Let's begin with a glutamine. It sits on a helix of our target, the addiction module antidote protein from Sphingobium, offering a hydrogen-bonding amide right beside a patch of hydrophobic side chains.

Here is the target sequence: MMTIELTRFDAAAYLTEAEDQADLLAEALATGDVHVITQAIGIVARAHGMTELAQETGIKRQQLYRVLGPEGNPTLGTMLKLLPALGLRMRIEAAA

Our starting binder is this 112-residue nanobody: EVQLVESGGGLVQAGGSLRLSCVASGITSTNILMAWYRQPPGNERDWVATIIISLLGYADSVKGRFTVSRDNAKNTLYLQMNSLEPEDTATYYCWDYWYDIWGQGTLVTVSS

A model of the two together, with the target as the first chain:
């Protein structure tokens, strides 16, 4: 029995701190798996608010759901728009 | 077709323990967020616990008593429920964020 869509997403409501969100993304990136990375970004984006994110990035809300959904593979250009709007930035570190 | 099937529910005395399982089938990629919900009789479905990769979250009412975990090799999500109370009586549902699908539920009844 589904009452409202918001009830289902409350599963990630405990993920409120920017540091926890960044740690999740770092863990996902470390896997090298695009499906894991896309899922993690999608979780953080939905926690931020997809309508707000669309306004901040200029990306249509429907397109955000598509690129961050099961068949999505966001481009580097898309990532460079999303991360700053989420309060995050990309840094490159030497592996060794 | 992606499906979730819960099992492990039953009748247990207060103070007892149960371990619920949720087997995912038809999955072709790693799903990172899965959650347990429960629906007490006559009430709404409430969030219980979530696992996101290695990050765990719990509703305040179950912290310290319930543990969520999973075995990715078996595509199985677990809920270990200890120190059960009559208020934990509910149908427990498994949910997958990525496919937005639910299992059929497994009934847990805790008697005093």
């Amino acid at each position: 029995m589904m009452t409202i869509e918001l009830t289902r997403f409350d599963a990630a409501a405990y993920l409120t701190e920017a540091e926890d969100q960044a740690d999740l993304l770092a863990e996902a990136l470390a896997t090298g798996d695009v499906h894991v990375i896309t899922q993690a970004i999608g979780i953080v984006a939905r926690a931020h608010g997809m309508t707000e994110l669309a306004q901040e990035t200029g990306i249509k809300r429907q397109q955000l759901y598509r690129v961050l959904g099961p068949e999505g593979n966001p481009t580097l250009g898309t990532m460079l728009k999303l991360l700053p709007a989420l309060g995050l930035r990309m840094r490159i570190e030497a592996a060794a | 077709e992606v499906q979730l099937v819960e099992s492990g529910g039953g009748l247990v005395q207060a103070g007892g323990s149960l371990r619920l399982s949720c087997v995912a089938s038809g999955i072709t990629s790693t799903n990172i967020l899965m959650a347990w919900y429960r629906q007490p009789p006559g009430n709404e479905r409430d969030w219980v616990a979530t696992i996101i990769i290695s990050l765990l979250g719990y509703a305040d009412s179950v912290k310290g008593r319930f543990t969520v975990s999973r075995d990715n090799a078996k595509n199985t999500l677990y809920l270990q429920m200890n120190s059960l109370e009559p208020e934990d009586t509910a149908t427990y549902y498994c949910w997958d964020y990525w496919y937005d699908i639910w299992g059929q539920g497994t009934l847990v009844t805790v008697s005093s």

Numbering runs sequentially along each chain, without any antibody scheme. Every structure here is modeled, and every verdict on binding is predicted from those models rather than measured.

That glutamine is the target's Gln39, and it hydrogen-bonds to the backbone of the binder's CDR1 loop. CDR2 lies against target Leu24 and Glu27, CDR3 reaches from Phe9 to Pro70, and the framework covers Asp10 and Ala11. Each mutant is made from the best design so far, which we'll call the baseline, and is compared with it.

We start with proline in place of the binder's Ile32, isoleucine in place of Thr50 and valine in place of Leu56. This mutant is expected to be a weaker binder. In CDR1, Pro32 still touches target Val36 and Gln39, but loses Ala40, Ile43 and the backbone hydrogen bond to Gln39. In CDR2, Ile50 meets target Phe9 but gives up threonine's hydrogen bond to the Ala11 backbone, while position 56 stays peripheral. The binder shifts, and we can't assign the loss to one change.

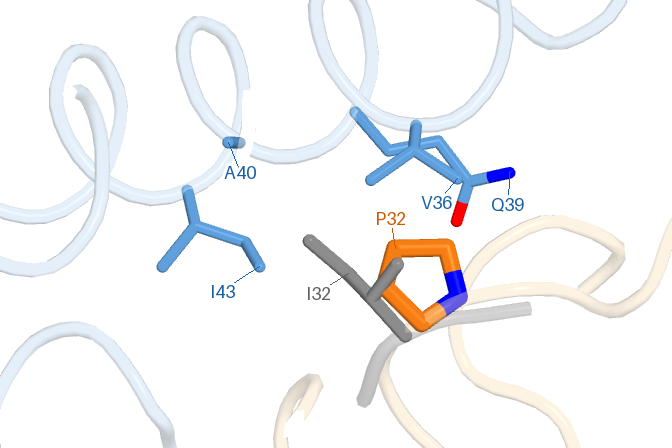
Proline (orange) in place of Ile32 (gray), with target Val36, Gln39, Ala40 and Ile43 in blue. The close-ups each come from a single predicted structure, whose polar contacts are dashed; the text goes by what most predictions agree on, which may be fewer bonds.

Now take alanine in place of Ile32, leucine in place of Ile52 and leucine in place of Asp100. We expect a far weaker binder. Ile32 lies over target Val36 and Ile43 in the baseline, Ile52 touches Tyr14, Leu24 and Ile43, and Asp100 has no consistent partner. The mutant can't be placed reliably on the target, so we have no new contacts to explain the result.

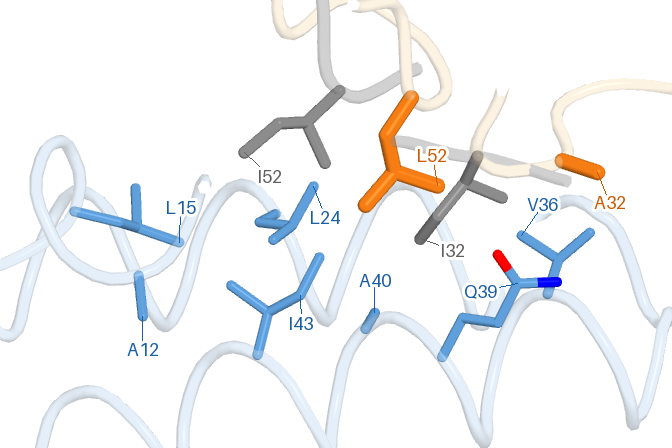
Leucine in place of Ile52 and alanine in place of Ile32, with target Leu24, Val36 and Ile43.

With threonine in place of Trp98, in CDR3, predicted binding is about the same. The tryptophan spreads across target Gln39, Leu68, Gly69 and Pro70. Threonine keeps Pro70 and hydrogen-bonds to Gln39, although binder Ile32 loses its own bond to that glutamine. The large ring appears dispensable.

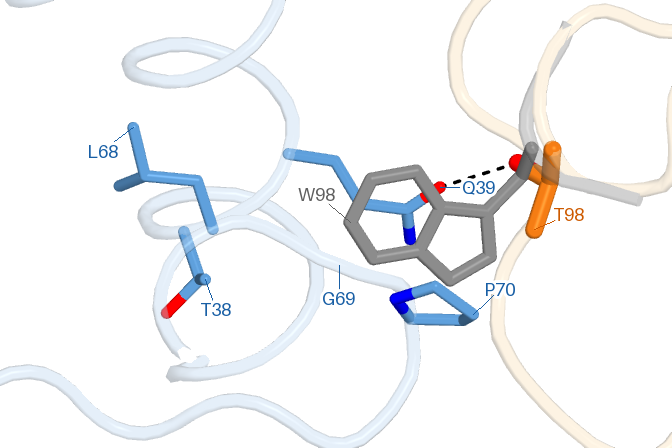
Threonine in place of Trp98, with target Gln39, Leu68, Gly69 and Pro70.

Threonine in place of Ser54, in CDR2, is expected to give a comparable binder. Both side chains carry a hydroxyl that hydrogen-bonds to target Glu27, and the extra methyl seems to add little.

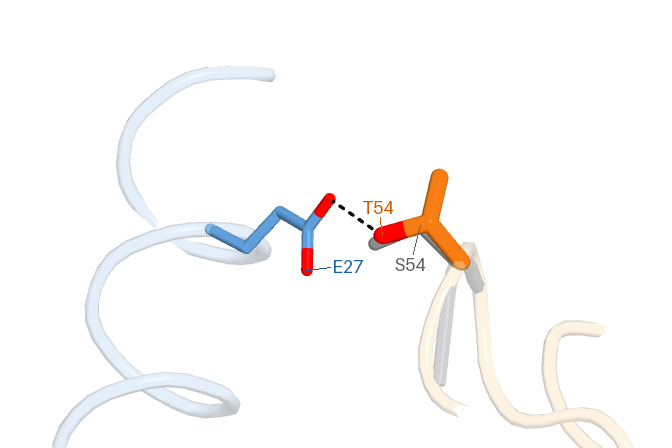
Threonine in place of Ser54, with target Glu27.

Next come serine in place of Asn31, leucine in place of Ile53 and arginine in place of Leu55. The result is expected to be a stronger binder, and it becomes our baseline. Position 31 only grazes target Gln39 either way. Leu53 keeps target Leu24, Glu27 and Ala28 and also reaches Val36. Arg55 gives up a backbone hydrogen bond to target Tyr14 but stays against Leu24, bonds to the Asp23 backbone and forms a salt bridge with Glu27. A long, positive side chain plausibly suits this acidic helix, though the changes arrive together and none can claim the gain alone.

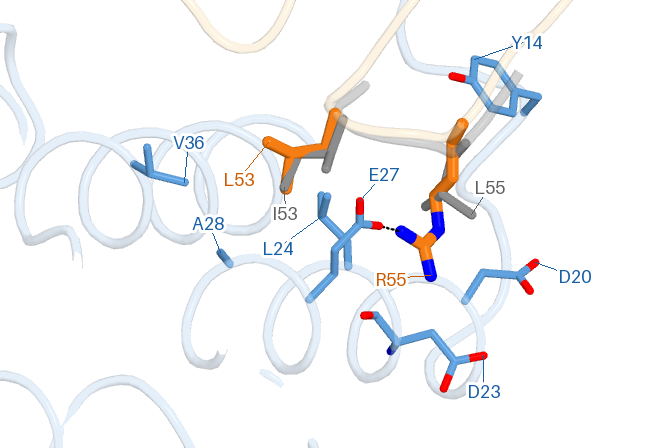
Leucine in place of Ile53 and arginine in place of Leu55, with target Asp23, Leu24, Glu27 and Val36.

Over in CDR1, lysine in place of Ser29 leaves expected binding essentially unchanged. Either residue rests against target His35, and the new charge finds no acidic partner.

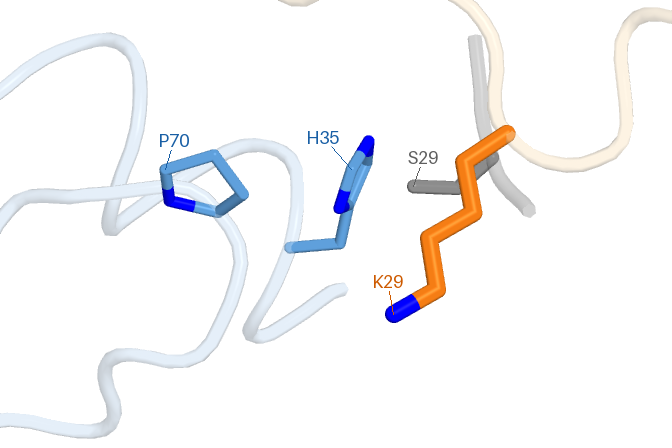
Lysine in place of Ser29, with target His35 and Pro70.

What about glutamine in place of Leu56? We expect neither a stronger nor a weaker binder. This CDR2 position just brushes target Tyr14 before and after, which may be why its polarity matters so little.

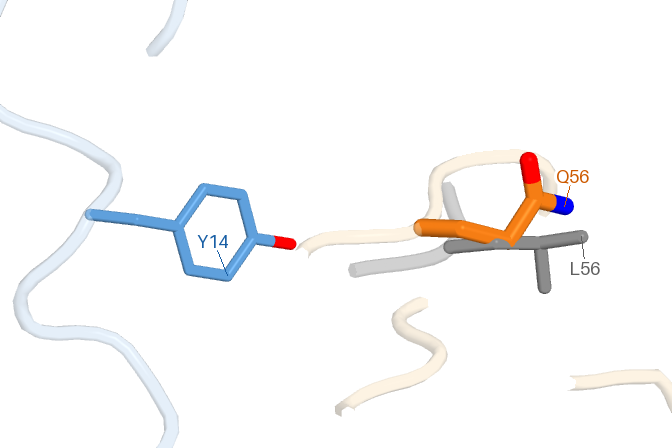
Glutamine in place of Leu56, with target Tyr14.

Put proline in place of Ile52, and the mutant is expected to be a far weaker binder. Isoleucine touches target Tyr14 and Leu24, whereas proline keeps only Leu24. The binder shifts, and its Ile32 leaves target Ile43 and meets Glu27 and Ala28. Proline restricts the backbone and lacks an amide hydrogen, so it may distort CDR2.

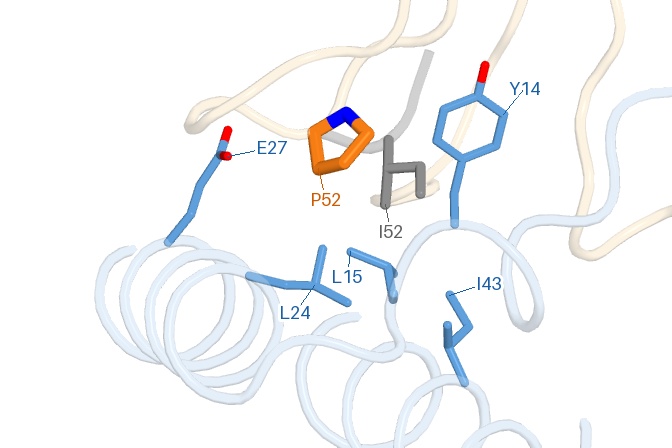
Proline in place of Ile52, with target Tyr14, Leu24 and Ile43.

For tryptophan in place of Tyr99, the prediction is a binder of similar strength. Both rings lean from CDR3 onto target Pro70, and the larger one picks up no new partner.

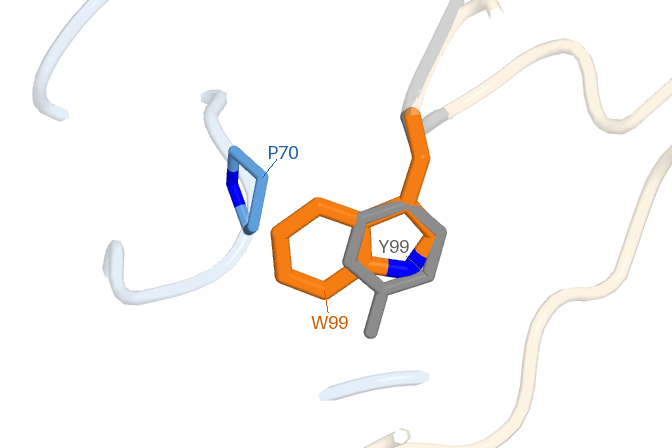
Tryptophan in place of Tyr99, with target Pro70.

Next door, leucine in place of Trp98 is expected to make a stronger binder, and we carry it forward. Leucine keeps target Gln39 and Pro70 while letting go of Thr38, Leu68 and Gly69, and binder Trp95 now reaches target Phe9. Perhaps a compact hydrophobic residue lets CDR3 settle better. Smaller size alone is an incomplete explanation, since threonine made no difference on the earlier baseline.

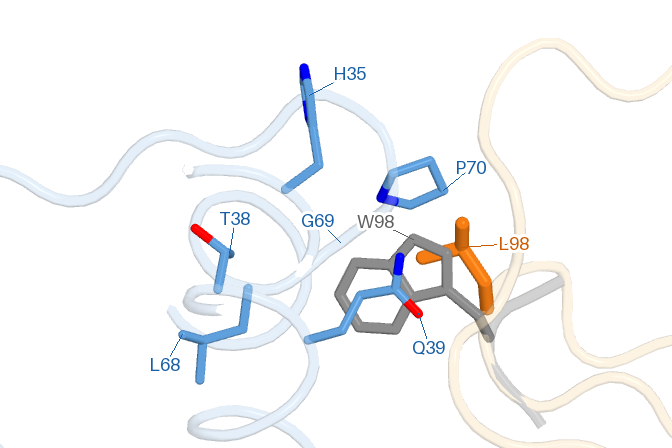
Leucine in place of Trp98, with target Thr38, Gln39, Leu68 and Pro70.

With phenylalanine in place of Ser29, we expect much the same binding. Serine only skims target His35 in this baseline, and the ring makes fuller contact, apparently without benefit at this edge of the site.

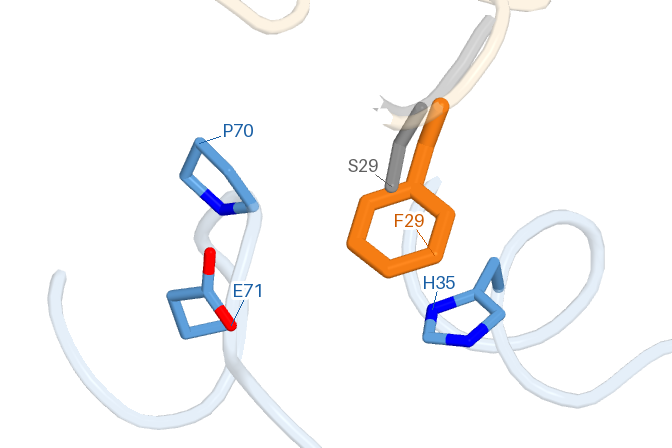
Phenylalanine in place of Ser29, with target His35, Pro70 and Glu71.

Glutamate in place of Leu53 is expected to give a far weaker binder. The leucine nestles among target Leu24, Glu27, Ala28 and Val36. Glutamate loses that packing and ends up near the negative Asp23, while the binder moves and CDR1 loses its backbone bonds to Gln39. Lost hydrophobic contact and charge repulsion probably both contribute.

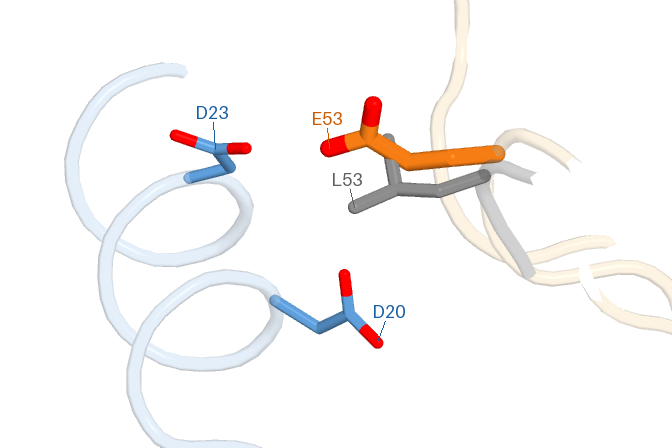
Glutamate in place of Leu53, with the old binder laid onto the new pose beside target Asp20 and Asp23.

Back in CDR3, consider methionine in place of Tyr97. Expected binding is far weaker. Tyrosine lies against target Phe9, Ile43 and Arg46 and hydrogen-bonds to the Ile43 backbone. Methionine retains only Phe9 of these, its backbone bonds to Gln39, and the binder sits in a different arrangement. This suggests that the rigid ring and its hydroxyl help position the nanobody.

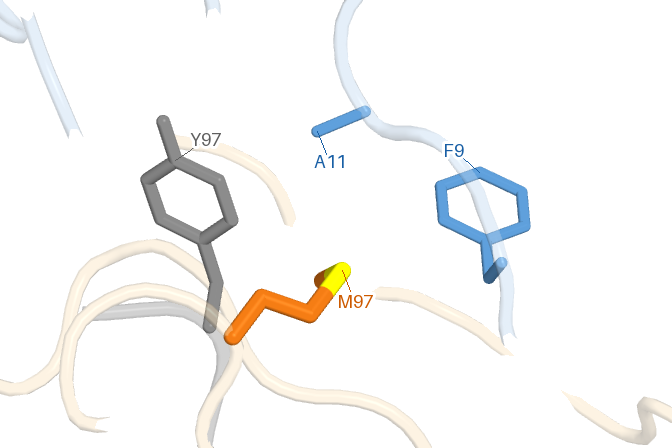
Methionine in place of Tyr97, with the old binder laid onto the new pose beside target Phe9 and Ala11.

Now combine phenylalanine in place of Ser29, leucine in place of Ile52 and tyrosine in place of Gly57. This mutant is expected to bind about as well as the baseline. Phe29 reaches target His35 and Pro70, and Tyr57 reaches Phe9 and Tyr14, while Leu52 keeps Leu24 but loses Ile43. The binder's framework Tyr37 also swaps hydrogen-bond partners, so gains and losses may cancel.

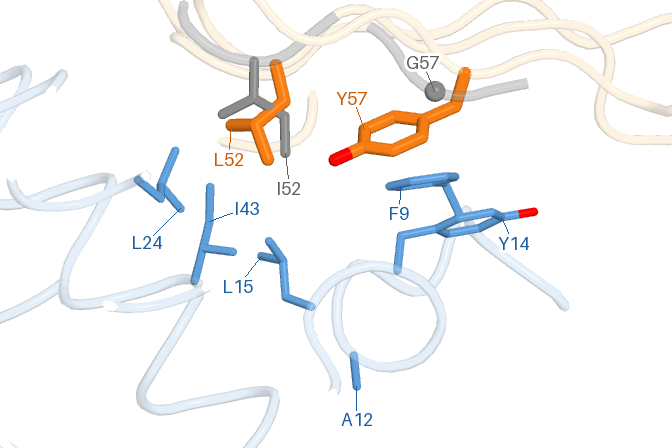
Leucine in place of Ile52 and tyrosine in place of Gly57, with target Phe9, Tyr14, Leu24 and Ile43.

Another mutant has threonine in place of Ile32, isoleucine in place of Arg55 and glutamate in place of Tyr97. It is expected to be a far weaker binder. Thr32 adds a side-chain hydrogen bond to target Gln39 but loses Val36 and Ala40. Ile55 keeps only Leu24, with no salt bridge to Glu27. Glu97 trades the tyrosine's packing for salt bridges to target Arg8 and Arg46. We can't separate the changes, but the new polar contacts apparently don't repay the losses.

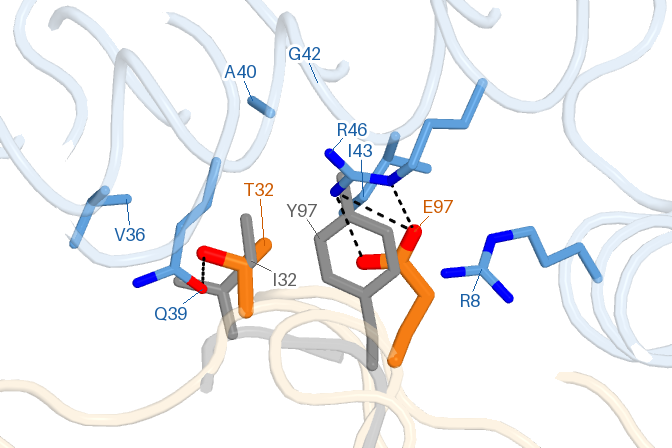
Threonine in place of Ile32 and glutamate in place of Tyr97, with target Arg8, Gln39, Ile43 and Arg46.

On its own, leucine in place of Ile52 leaves predicted binding about level. It stays on target Leu24 and exchanges Ile43 for Leu15, one hydrophobic neighbor for another. That hints that Ala32 or Leu100 caused the trouble in our second mutant, although the baseline differed.

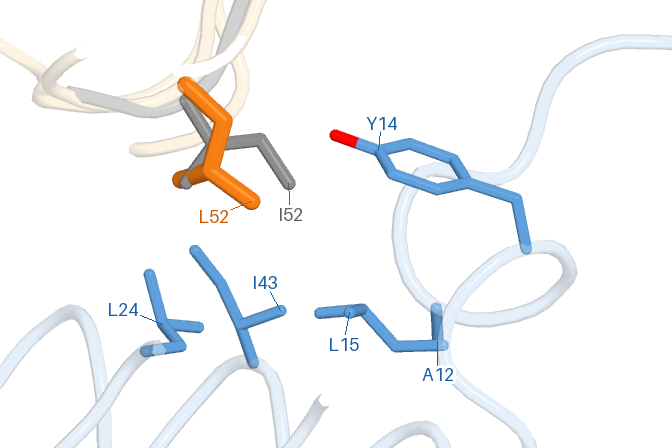
Leucine in place of Ile52, with target Leu15, Leu24 and Ile43.

Take threonine in place of Ser54, serine in place of Leu98 and proline in place of Tyr99. Here we expect a weaker binder. Thr54 preserves the hydrogen bonding to target Glu27, but Ser98 hardly reaches Gln39 or Pro70, and Pro99 loses tyrosine's light touch on Pro70. Since Thr54 was tolerated earlier, the CDR3 changes are the likelier cause.

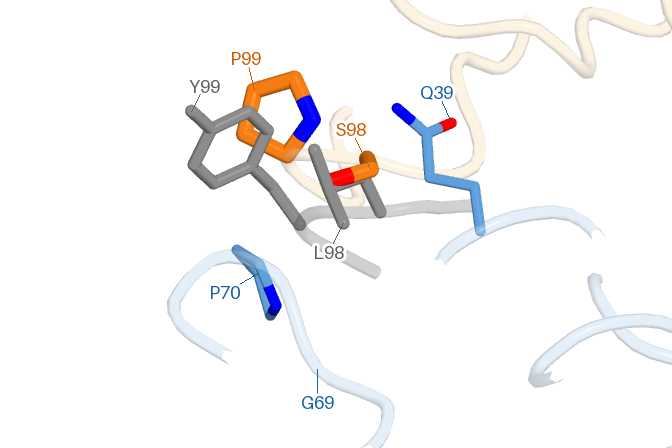
Serine in place of Leu98 and proline in place of Tyr99, with target Gln39, Gly69 and Pro70.

So the best design carries Ser31, Leu53, Arg55 and Leu98. It is expected to be a far stronger binder than the starting nanobody, with moderate confidence in its modeled interface.

Here is its sequence: EVQLVESGGGLVQAGGSLRLSCVASGITSTSILMAWYRQPPGNERDWVATIILSRLGYADSVKGRFTVSRDNAKNTLYLQMNSLEPEDTATYYCWDYLYDIWGQGTLVTVSS

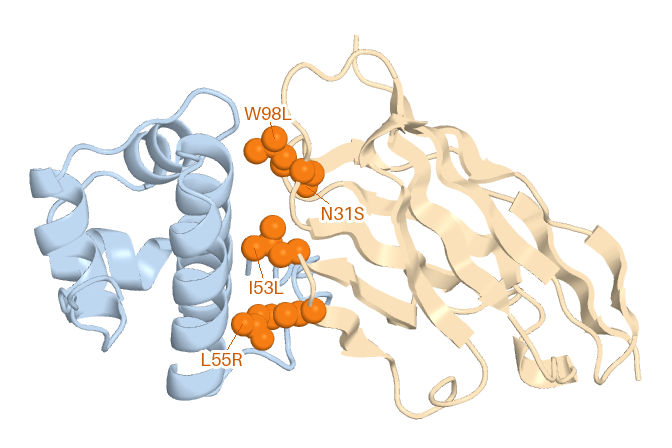
The whole final complex, with the target pale blue, the binder pale orange and side chains that differ from the start as orange spheres.

What does this target want? The predictions favor a hydrophobic center: binder Ile32 over target Val36 and Ile43, isoleucine or leucine at 52 against Leu24, and Tyr97 among Phe9, Ile43 and Arg46. Along the acidic helix, they favor Leu53 together with Arg55, with a hydroxyl at 54 kept facing target Glu27. At 98 they prefer leucine to tryptophan. The best model also retains CDR1's backbone bonds to Gln39 and the hydrogen bonds from binder Tyr37 and Thr50 around target Ala11.

Binder positions 29 and 56 look tolerant, with little to gain. The predictions argue against proline at 52, a negative charge at 53 and giving up the ring at 97. Less directly, because those changes came in combinations, they also discourage replacing Ile32 with a small, polar or proline residue, or pairing serine at 98 with proline at 99.